The target is a DUF3892 domain-containing protein from the unclassified Parcubacteria group.

Target sequence: MAVRITEIAPKITPRPENVVVAHSSIQNFKWVNEQTLQTGVSSLPVMFDWIVNKKGQAFVKIGNNLPVPVFGTVAPTGQQYLRCLRNSSWSDELLELPLIIS

Starting antibody Fv, numbered sequentially along each chain: VH: QVQLQQPGAELVKPGTSMKLSCKASGYTFTSYNIHWVKQRPGQGLEWIGMIAPESDGTKYNENFKSKATLTVDKSSSTAYMQFSSLTSEDSAVYYCVRIASSYDPNSDDLAYWGQGTTLTVSS VL: DIVLTQSPASLAVSLGQRATISCRASESLFKNGDNFLHWYQQKPGQPPKLLIFRADELESGIPVRFSGSGSRTDFTLTINPVEADDVATYYCHQSLDFPDTFGSGTKLEIK

A model of the two together, with the target as the first chain:
């Protein structure tokens, strides 16, 4: 069972469209379950736990590119966040996703 | 509050086609899959299939693939199950059901049940 | 298809006593940190009502005298203490693999 992360939302309040979102400021993730087609919106703590502790598989797909897996990681400050890992290197595909419109 | 409204009863003749409705209210219709479950009188529960309203994607129990077609009308927040060529074996209660939540990627428990439509196929 | 075997088919329990209902799966239901096994109560003329999800989580509004336990292939629904309102048929349900499947049900009666 794998989820495709399709949209993100920043940490605190709705932001103007032109605000750059850093990985550590992503608070919510919209996803699609690839098996059931169910969609959902999960908070960062829920997604981090699901990927890291529950071994859930998540990925991002940008256009026609190959899917890129998402992993949990920890900033030097100790903050937990999610990031894509492409060819053994951290990459920024999560920041390319559209914002959640709710 | 979440509600799934179904007609209480339908009486039809063998060999006909018909369409059961499930009108959703109290939530964003496109955010949650709708499941359909059959229960023959005095018997257990049998999963028919599900439809994802956001994508129109469907999954079917193989036993029902030639019998039932699941669709949605987003503008009226209504899910449908259409039968082909009804027989007496199709006489049952049919439930539409929504999952409890989608905040957890593992969430798929069936929490919100319609009251069911009792379908009687009688010659 | 994943087969769910419920036992017993019927159970008579005195008020105030403990009832236990078993559900055994033909394959492990454990994936992504959870067991994809759910318990429902159904009274005549009513739709099923969700009691327990993911083996051991209590649905909102359900009394704490209902509990679930087990993992992988062996699961138990416990009602303790049994009350008159608990007369119903109980079903287990797996949502791990399509098609979703249900146990054949356990009818609980008060003796």
């Amino acid at each position: 069972m794998a989820v495709r992360i399709t949209e993100i939302a920043p940490k605190i309040t709705p932001r103007p469209e032109n605000v750059v979102v850093a990985h550590s400021s992503i608070q919510n993730f919209k996803w699609v379950n690839e098996q059931t087609l169910q969609t959902g919106v999960s908070s960062l703590p829920v997604m981090f736990d699901w990927i890291v502790n529950k071994k859930g598989q998540a990925f991002v797909k940008i256009g026609n590119n190959l899917p890129v897996p998402v992993f949990g990681t920890v900033a030097p400050t100790g903050q937990q966040y999610l990031r894509c890992l492409r060819n053994s290197s951290w990459s920024d595909e999560l920041l390319e996703l559209p914002l959640i419109i709710s | 509050q979440v509600q799934l409204q179904q007609p209480g009863a339908e009486l039809v003749k063998p060999g006909t086609s018909m369409k059961l409705s499930c009108k959703a209210s109290g939530y964003t219709f496109t955010s949650y899959n709708i499941h359909w479950v059959k229960q023959r009188p005095g018997q257990g529960l049998e999963w028919i299939g599900m439809i994802a309203p956001e994508s129109d994607g469907t999954k079917y129990n193989e036993n029902f693939k030639s019998k039932a077609t699941l669709t949605v009308d987003k503008s009226s927040s209504t899910a449908y199950m259409q039968f082909s060529s009804l027989t007496s074996e199709d006489s049952a209660v049919y439930y539409c059901v929504r999952i409890a939540s989608s905040y957890d990627p593992n969430s798929d428990d069936l929490a919100y049940w319609g009251q069911g439509t009792t379908l009687t196929v009688s010659s | 298809d994943i087969v769910l075997t419920q036992s017993p088919a019927s159970l008579a329990v005195s008020l105030g006593q403990r009832a236990t209902i078993s559900c055994r799966a033909s394959e492990s239901l454990f994936k992504n940190g959870d067991n994809f096994l759910h318990w429902y109560q159904q009274k005549p003329g009513q739709p099923p009502k969700l009691l327990i999800f993911r083996a051991d989580e209590l649905e909102s509004g359900i009394p704490v005298r209902f509990s679930g336990s087990g993992s992988r292939t062996d699961f138990t629904l416990t009602i303790n203490p049994v009350e008159a309102d608990d007369v119903a048929t109980y079903y287990c349900h797996q949502s791990l693999d399509f098609p979703d499947t249900f146990g054949s049900g356990t009818k609980l009666e008060i003796k």

All structures and outcomes here come from computed predictions, not from measurements.

## Mutant 1: VH D108S

VH D108S is predicted to make the binder superior to the starting design. This CDR-H3 position has no stable target contact with either side chain. Elsewhere, the VH S31 backbone gains a hydrogen bond to target T39, and VL N32 gains hydrogen bonds to the backbone of target K54 and K55. Removing the charge may help indirectly, by changing how the loops settle. This mutant becomes the baseline.

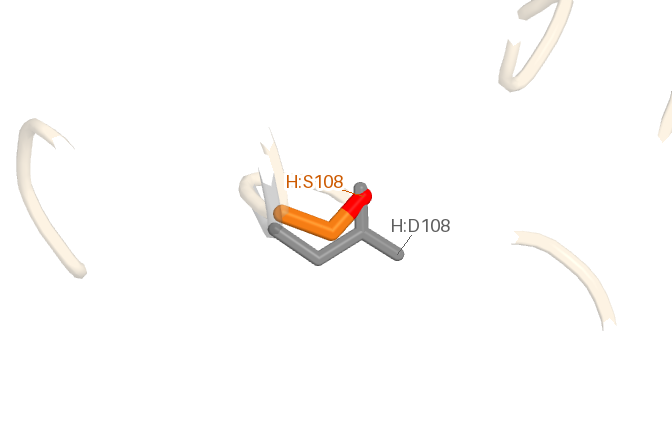
VH D108S, with the old side chain gray and the new one orange; target residues, blue in close-ups, are too distant to appear here. In every panel, a dashed line is a polar contact in that particular model; the text counts only contacts that most of the models share.

## Mutant 2: VL F36W

With VL F36W, modelled binding drops. Both rings rest against target M1 from CDR-L1, so the larger indole finds no new partner. Hydrogen bonds around target T39 rearrange, and VH P105 loses its contact with target M47, suggesting that the extra bulk shifts the fit.

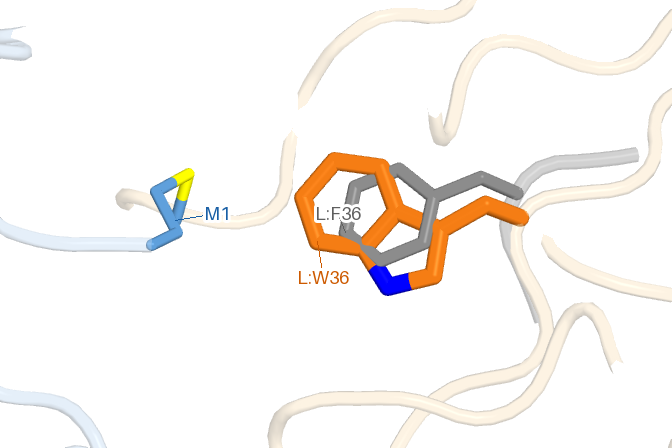
VL F36W beside target M1.

## Mutant 3: VH P105W

VH P105W gives a far worse predicted binder. In the baseline, this CDR-H3 proline nestles against target W31, M47 and W50. The mutant cannot be placed reliably on the target, so its contacts are unknown. Tryptophan is probably too large for this hydrophobic patch, and the loop may also miss proline's backbone constraint.

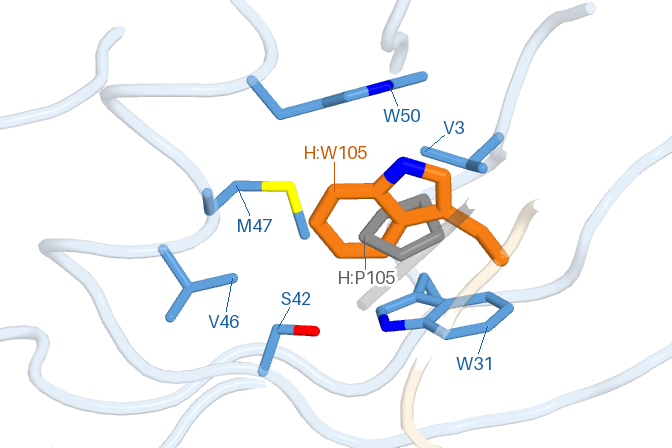
VH P105W among target V3, W31, S42, V46, M47 and W50.

## Mutant 4: VH N33Q

Given VH N33Q, the mutant is expected to fall short of the baseline. The CDR-H1 asparagine hydrogen-bonds to the backbone of target T36, lies against target Q38 and bonds to that residue through its own backbone. Glutamine keeps only the packing. Since both are amides, the likely problem is reach: one extra methylene puts the polar group out of register.

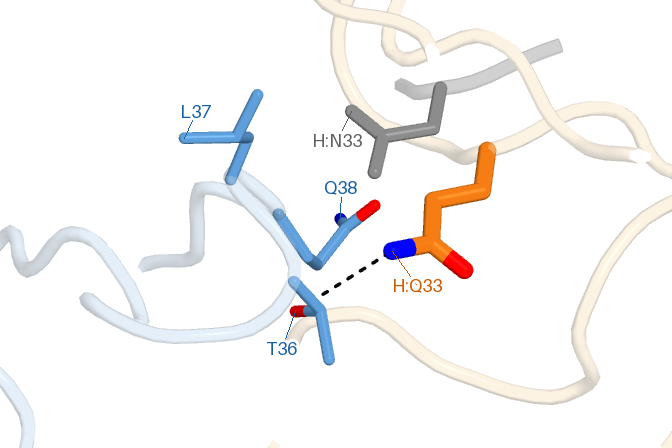
VH N33Q with target T36, L37 and Q38.

## Mutant 5: VL D34N

Incorporating VL D34N is predicted to reduce affinity. The CDR-L1 aspartate forms a salt bridge with target K54, which the neutral asparagine only grazes. VH S31 and S102 also lose hydrogen bonds to target T39, and VH P105 leaves target M47, although VH E54 and K59 gain contacts. With so much shifting, the loss cannot be pinned on the salt bridge alone.

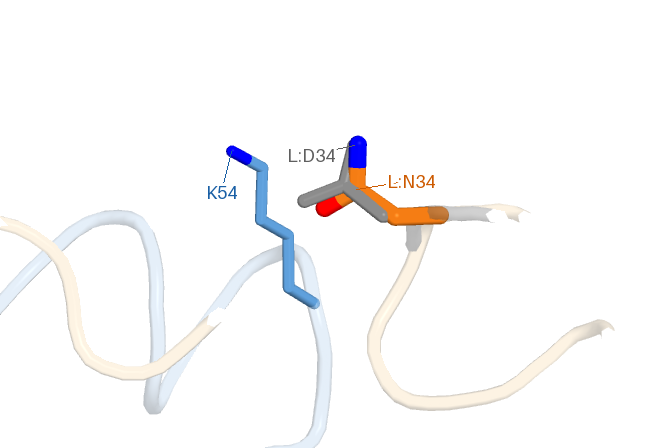
VL D34N beside target K54.

## Mutant 6: VH S31A

For predicted binding, VH S31A is inconsequential. This CDR-H1 residue hydrogen-bonds to target Q38 and T39 through its backbone, and alanine keeps both bonds. The hydroxyl appears dispensable, but with nothing gained, the baseline retains serine.

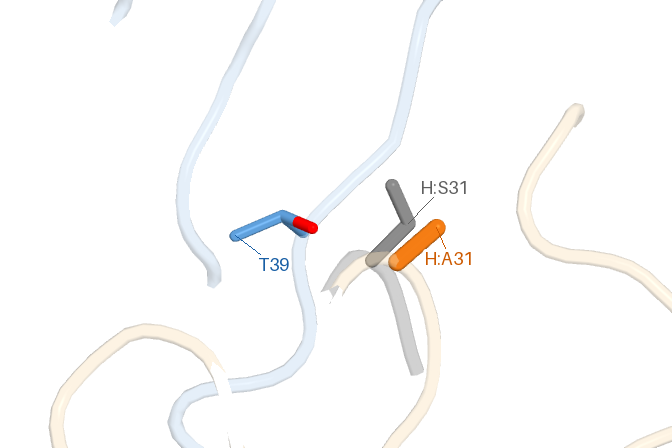
VH S31A beside target T39.

## Mutant 7: VH D104W

VH D104W leaves the binder inferior to the baseline in the prediction. The CDR-H3 aspartate lightly brushes target W31, S42, V46, W50 and K54. Tryptophan packs against target V46, but neighbouring VH P105 loses target M47 and the hydrogen bonds around target T39 change. The new hydrophobic contact plausibly comes at the cost of the whole loop's fit.

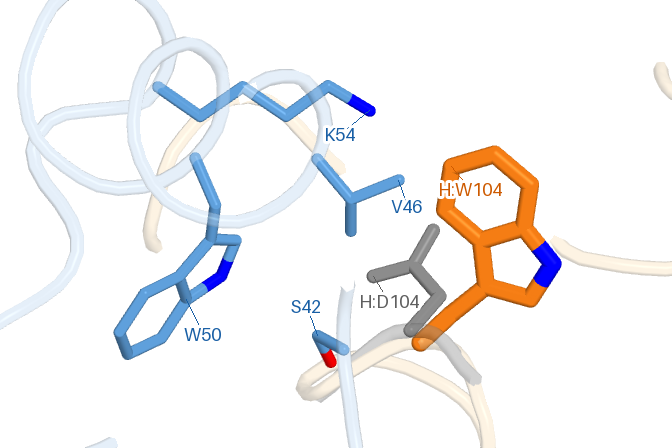
VH D104W with target S42, V46, W50 and K54.

## Mutant 8: VL N32D

With VL N32D, computed binding holds steady. The CDR-L1 asparagine touches target M1 and hydrogen-bonds to the backbone of target K54 and K55. Aspartate, which lacks the amide donor, makes only glancing contacts. New CDR-H3 contacts with target W31, N33 and V46 may compensate. The substitution is not kept.

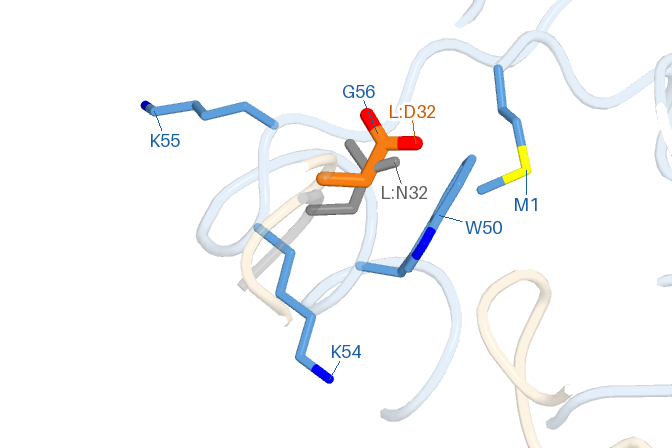
VL N32D near target M1, W50, K54, K55 and G56.

## Mutant 9: VL N32Y

VL N32Y brings no real change in predicted binding. Tyrosine gives up the bonds to target K54 and K55, but still lies against target M1 and now bonds to its backbone. VL K31 loses target M1, while VH M50 picks up target T36. This position seems able to trade one set of contacts for another, and asparagine stays.

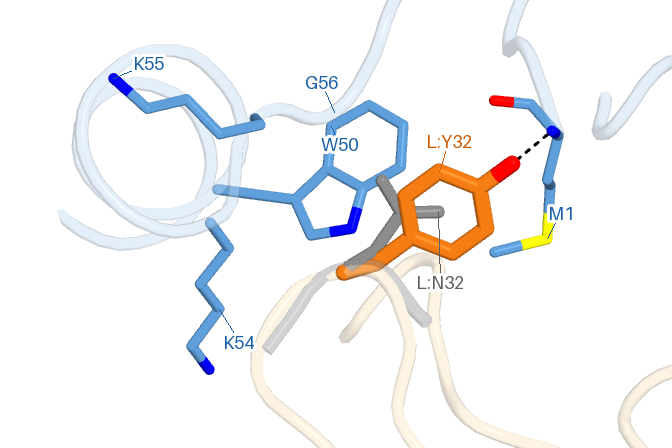
VL N32Y near target M1, W50, K54, K55 and G56.

## Mutant 10: VH N106S

The VH N106S mutant is expected to bind less well than the baseline. Both residues hydrogen-bond to target W50 from CDR-H3, so that contact does not explain the result. The shorter serine may reposition the loop: VH P105 loses target M47, and VH S102 swaps its bond to the backbone of target T39 for one with target V41.

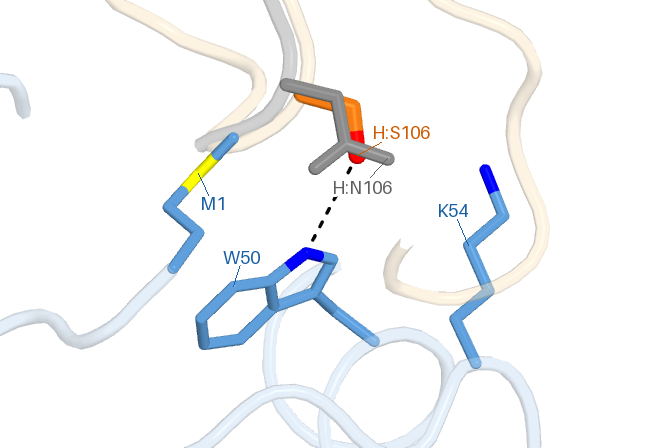
VH N106S with target M1, W50 and K54.

## Mutant 11: VL F98Y

Incorporating VL F98Y is not predicted to alter affinity appreciably. Either ring sits against target T36 from CDR-L3, and the added hydroxyl finds no hydrogen-bond partner on the target. VH S102 gains a backbone bond with target V41 without evident benefit, and the baseline is unchanged.

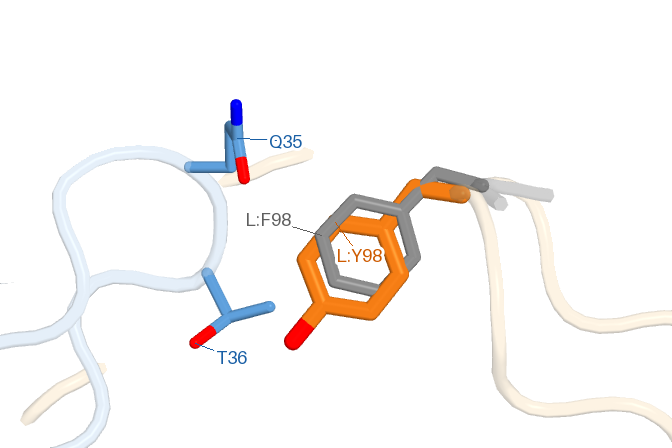
VL F98Y beside target Q35 and T36.

## Mutant 12: VL D97S

For modelled binding, VL D97S makes little difference. The CDR-L3 aspartate only skims target Q35, and serine has no lasting target contact. This peripheral charge apparently contributes little, and the substitution is not carried forward.

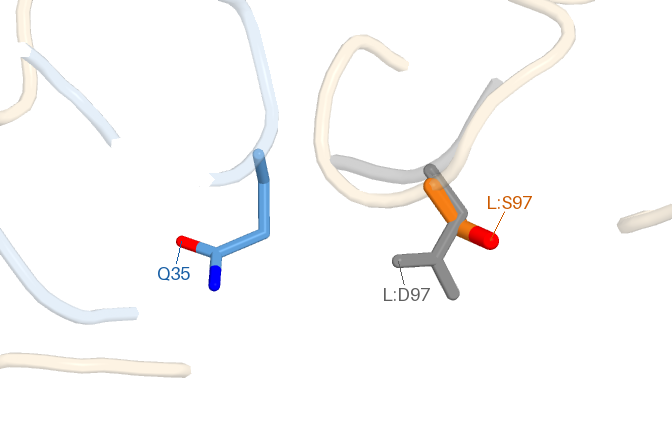
VL D97S near target Q35.

## Mutant 13: VL F98L

VL F98L is predicted to make the binder superior to the baseline. Where phenylalanine lies against target T36, leucine lies against target Q35. VH M50 now contacts target T36, VH K59 meets target L37, and VH E54 hydrogen-bonds to target T39, while VL N32 loses its bonds to target K54 and K55. The smaller, branched side chain may let CDR-H2 settle more closely on this stretch of the target. VL F98L joins VH D108S in the baseline.

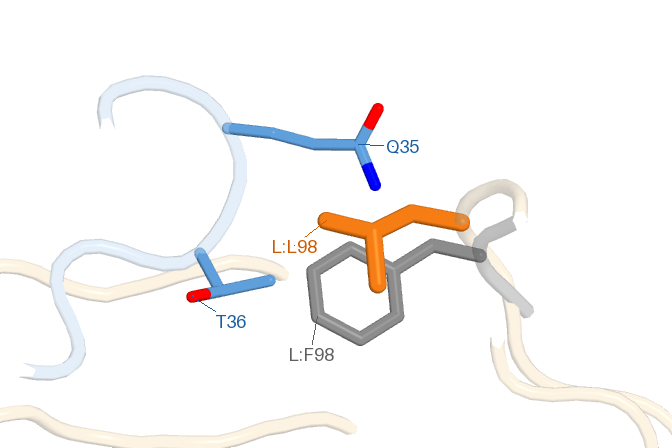
VL F98L beside target Q35 and T36.

## Mutant 14: VH Y32F

With VH Y32F, modelled binding stays level with the new baseline. Both CDR-H1 rings make only marginal contact with target Q38, so the hydroxyl seems to do little at the interface. Tyrosine is retained.

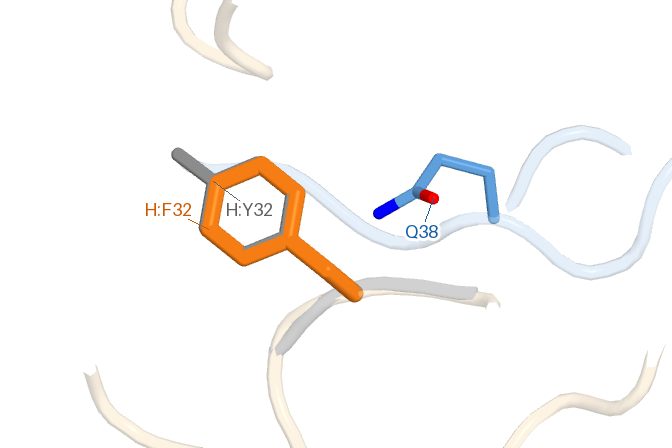
VH Y32F near target Q38.

## Mutant 15: VL D34S

VL D34S gives essentially no change in predicted binding. Serine loses the salt bridge to target K54 and makes no consistent contact, while VL N32 gains one with target G56. The bridge therefore looks dispensable here. The earlier penalty for VL D34N may reflect its wider rearrangement, or a baseline that lacked VL F98L. Aspartate stays.

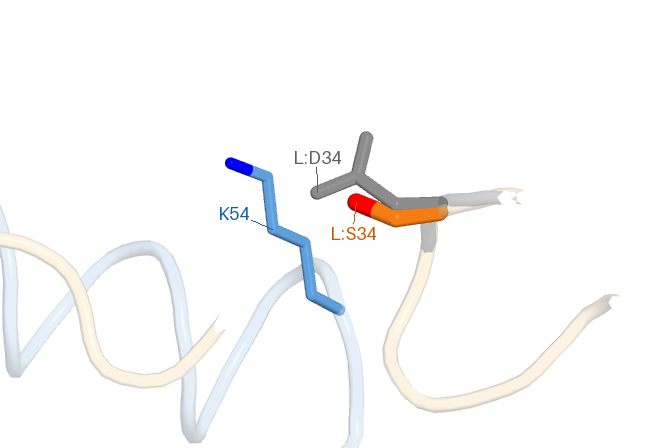
VL D34S near target K54.

## Mutant 16: VL D34E

Given VL D34E, the mutant is expected to roughly equal the baseline. The longer glutamate preserves the salt bridge with target K54, and VL G33 adds a backbone-to-backbone hydrogen bond with that lysine. Either acid seems to fit, and the substitution is not adopted.

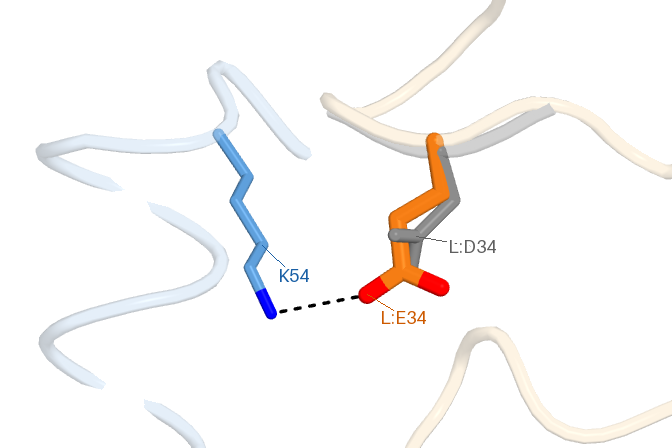
VL D34E beside target K54.

## Mutant 17: VL D34Y

Incorporating VL D34Y lowers the predicted affinity. Tyrosine replaces the salt bridge with packing against target K54, while VH S102 loses its bond to target T39 and VH P105 loses target M47. Both losses also occur with asparagine here, but not with serine or glutamate, which points to a disturbed CDR-H3 more than to the missing charge.

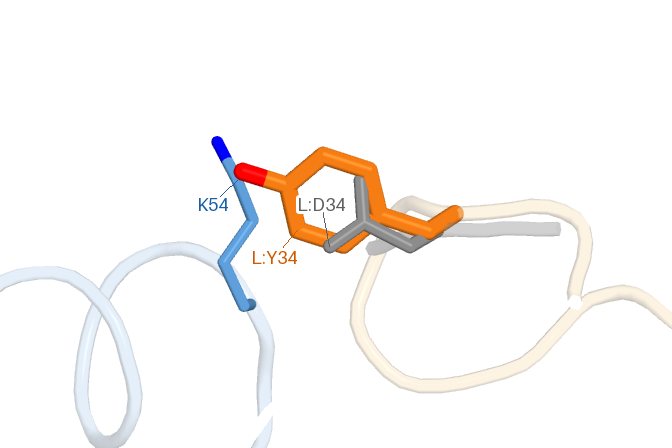
VL D34Y beside target K54.

## Mutant 18: VL G33D

For computed binding, VL G33D is about neutral. The CDR-L1 glycine scarcely reaches target K54, whereas aspartate rests against it and the VL D34 salt bridge disappears. The even outcome again suggests that this bridge is optional. Glycine is retained.

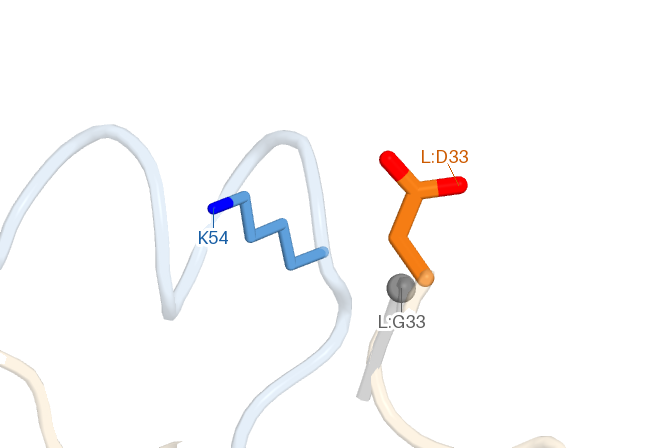
VL G33D beside target K54.

## What the predictions favor

The best design is VH D108S + VL F98L, which has a confidently modelled interface and is predicted to bind better than the start.

Final sequence: VH: QVQLQQPGAELVKPGTSMKLSCKASGYTFTSYNIHWVKQRPGQGLEWIGMIAPESDGTKYNENFKSKATLTVDKSSSTAYMQFSSLTSEDSAVYYCVRIASSYDPNSSDLAYWGQGTTLTVSS VL: DIVLTQSPASLAVSLGQRATISCRASESLFKNGDNFLHWYQQKPGQPPKLLIFRADELESGIPVRFSGSGSRTDFTLTINPVEADDVATYYCHQSLDLPDTFGSGTKLEIK

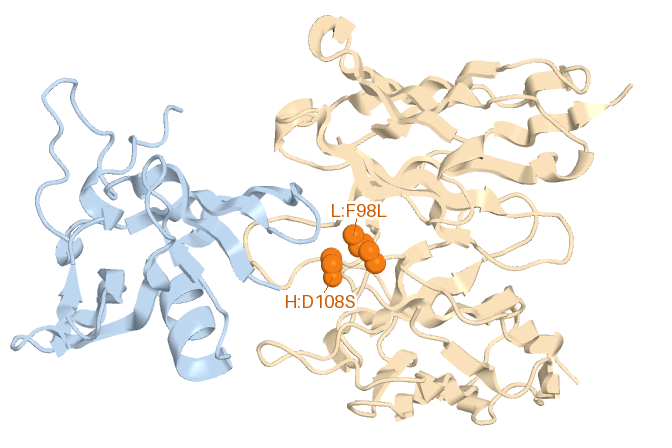
The final complex, with the target pale blue, the binder pale orange, and VH D108S + VL F98L as orange spheres.

The predictions favor a closely fitted CDR-H3, with compact VH P105 against target W31, M47 and W50. On either side, they prefer aspartate to tryptophan at VH 104 and asparagine to serine at VH 106. Every weaker mutant that can be modelled reliably loses both the VH P105 contact with target M47 and the VH S102 bond to target T39, though these may be symptoms of a poor fit rather than its cause.

Along target residues 35 to 42, hydrogen-bond geometry appears to matter. VH N33 suits this surface better than the longer glutamine, while VH S31, VH Y103 and VL L96 bond through their backbones. CDR-H2 adds packing against target T36 and L37, plus a salt bridge from VH E54 to target K30, although no mutant tests that loop. Leucine is favored over an aromatic ring at VL 98, and serine over aspartate at VH 108, just outside the contact surface.

CDR-L1 is more forgiving, accepting aspartate or tyrosine at VL 32 and serine or glutamate at VL 34, though asparagine at VL 34 fares worse on the earlier baseline. The main thing to avoid is added aromatic bulk at VL 34, VL 36, VH 104 and, above all, VH 105.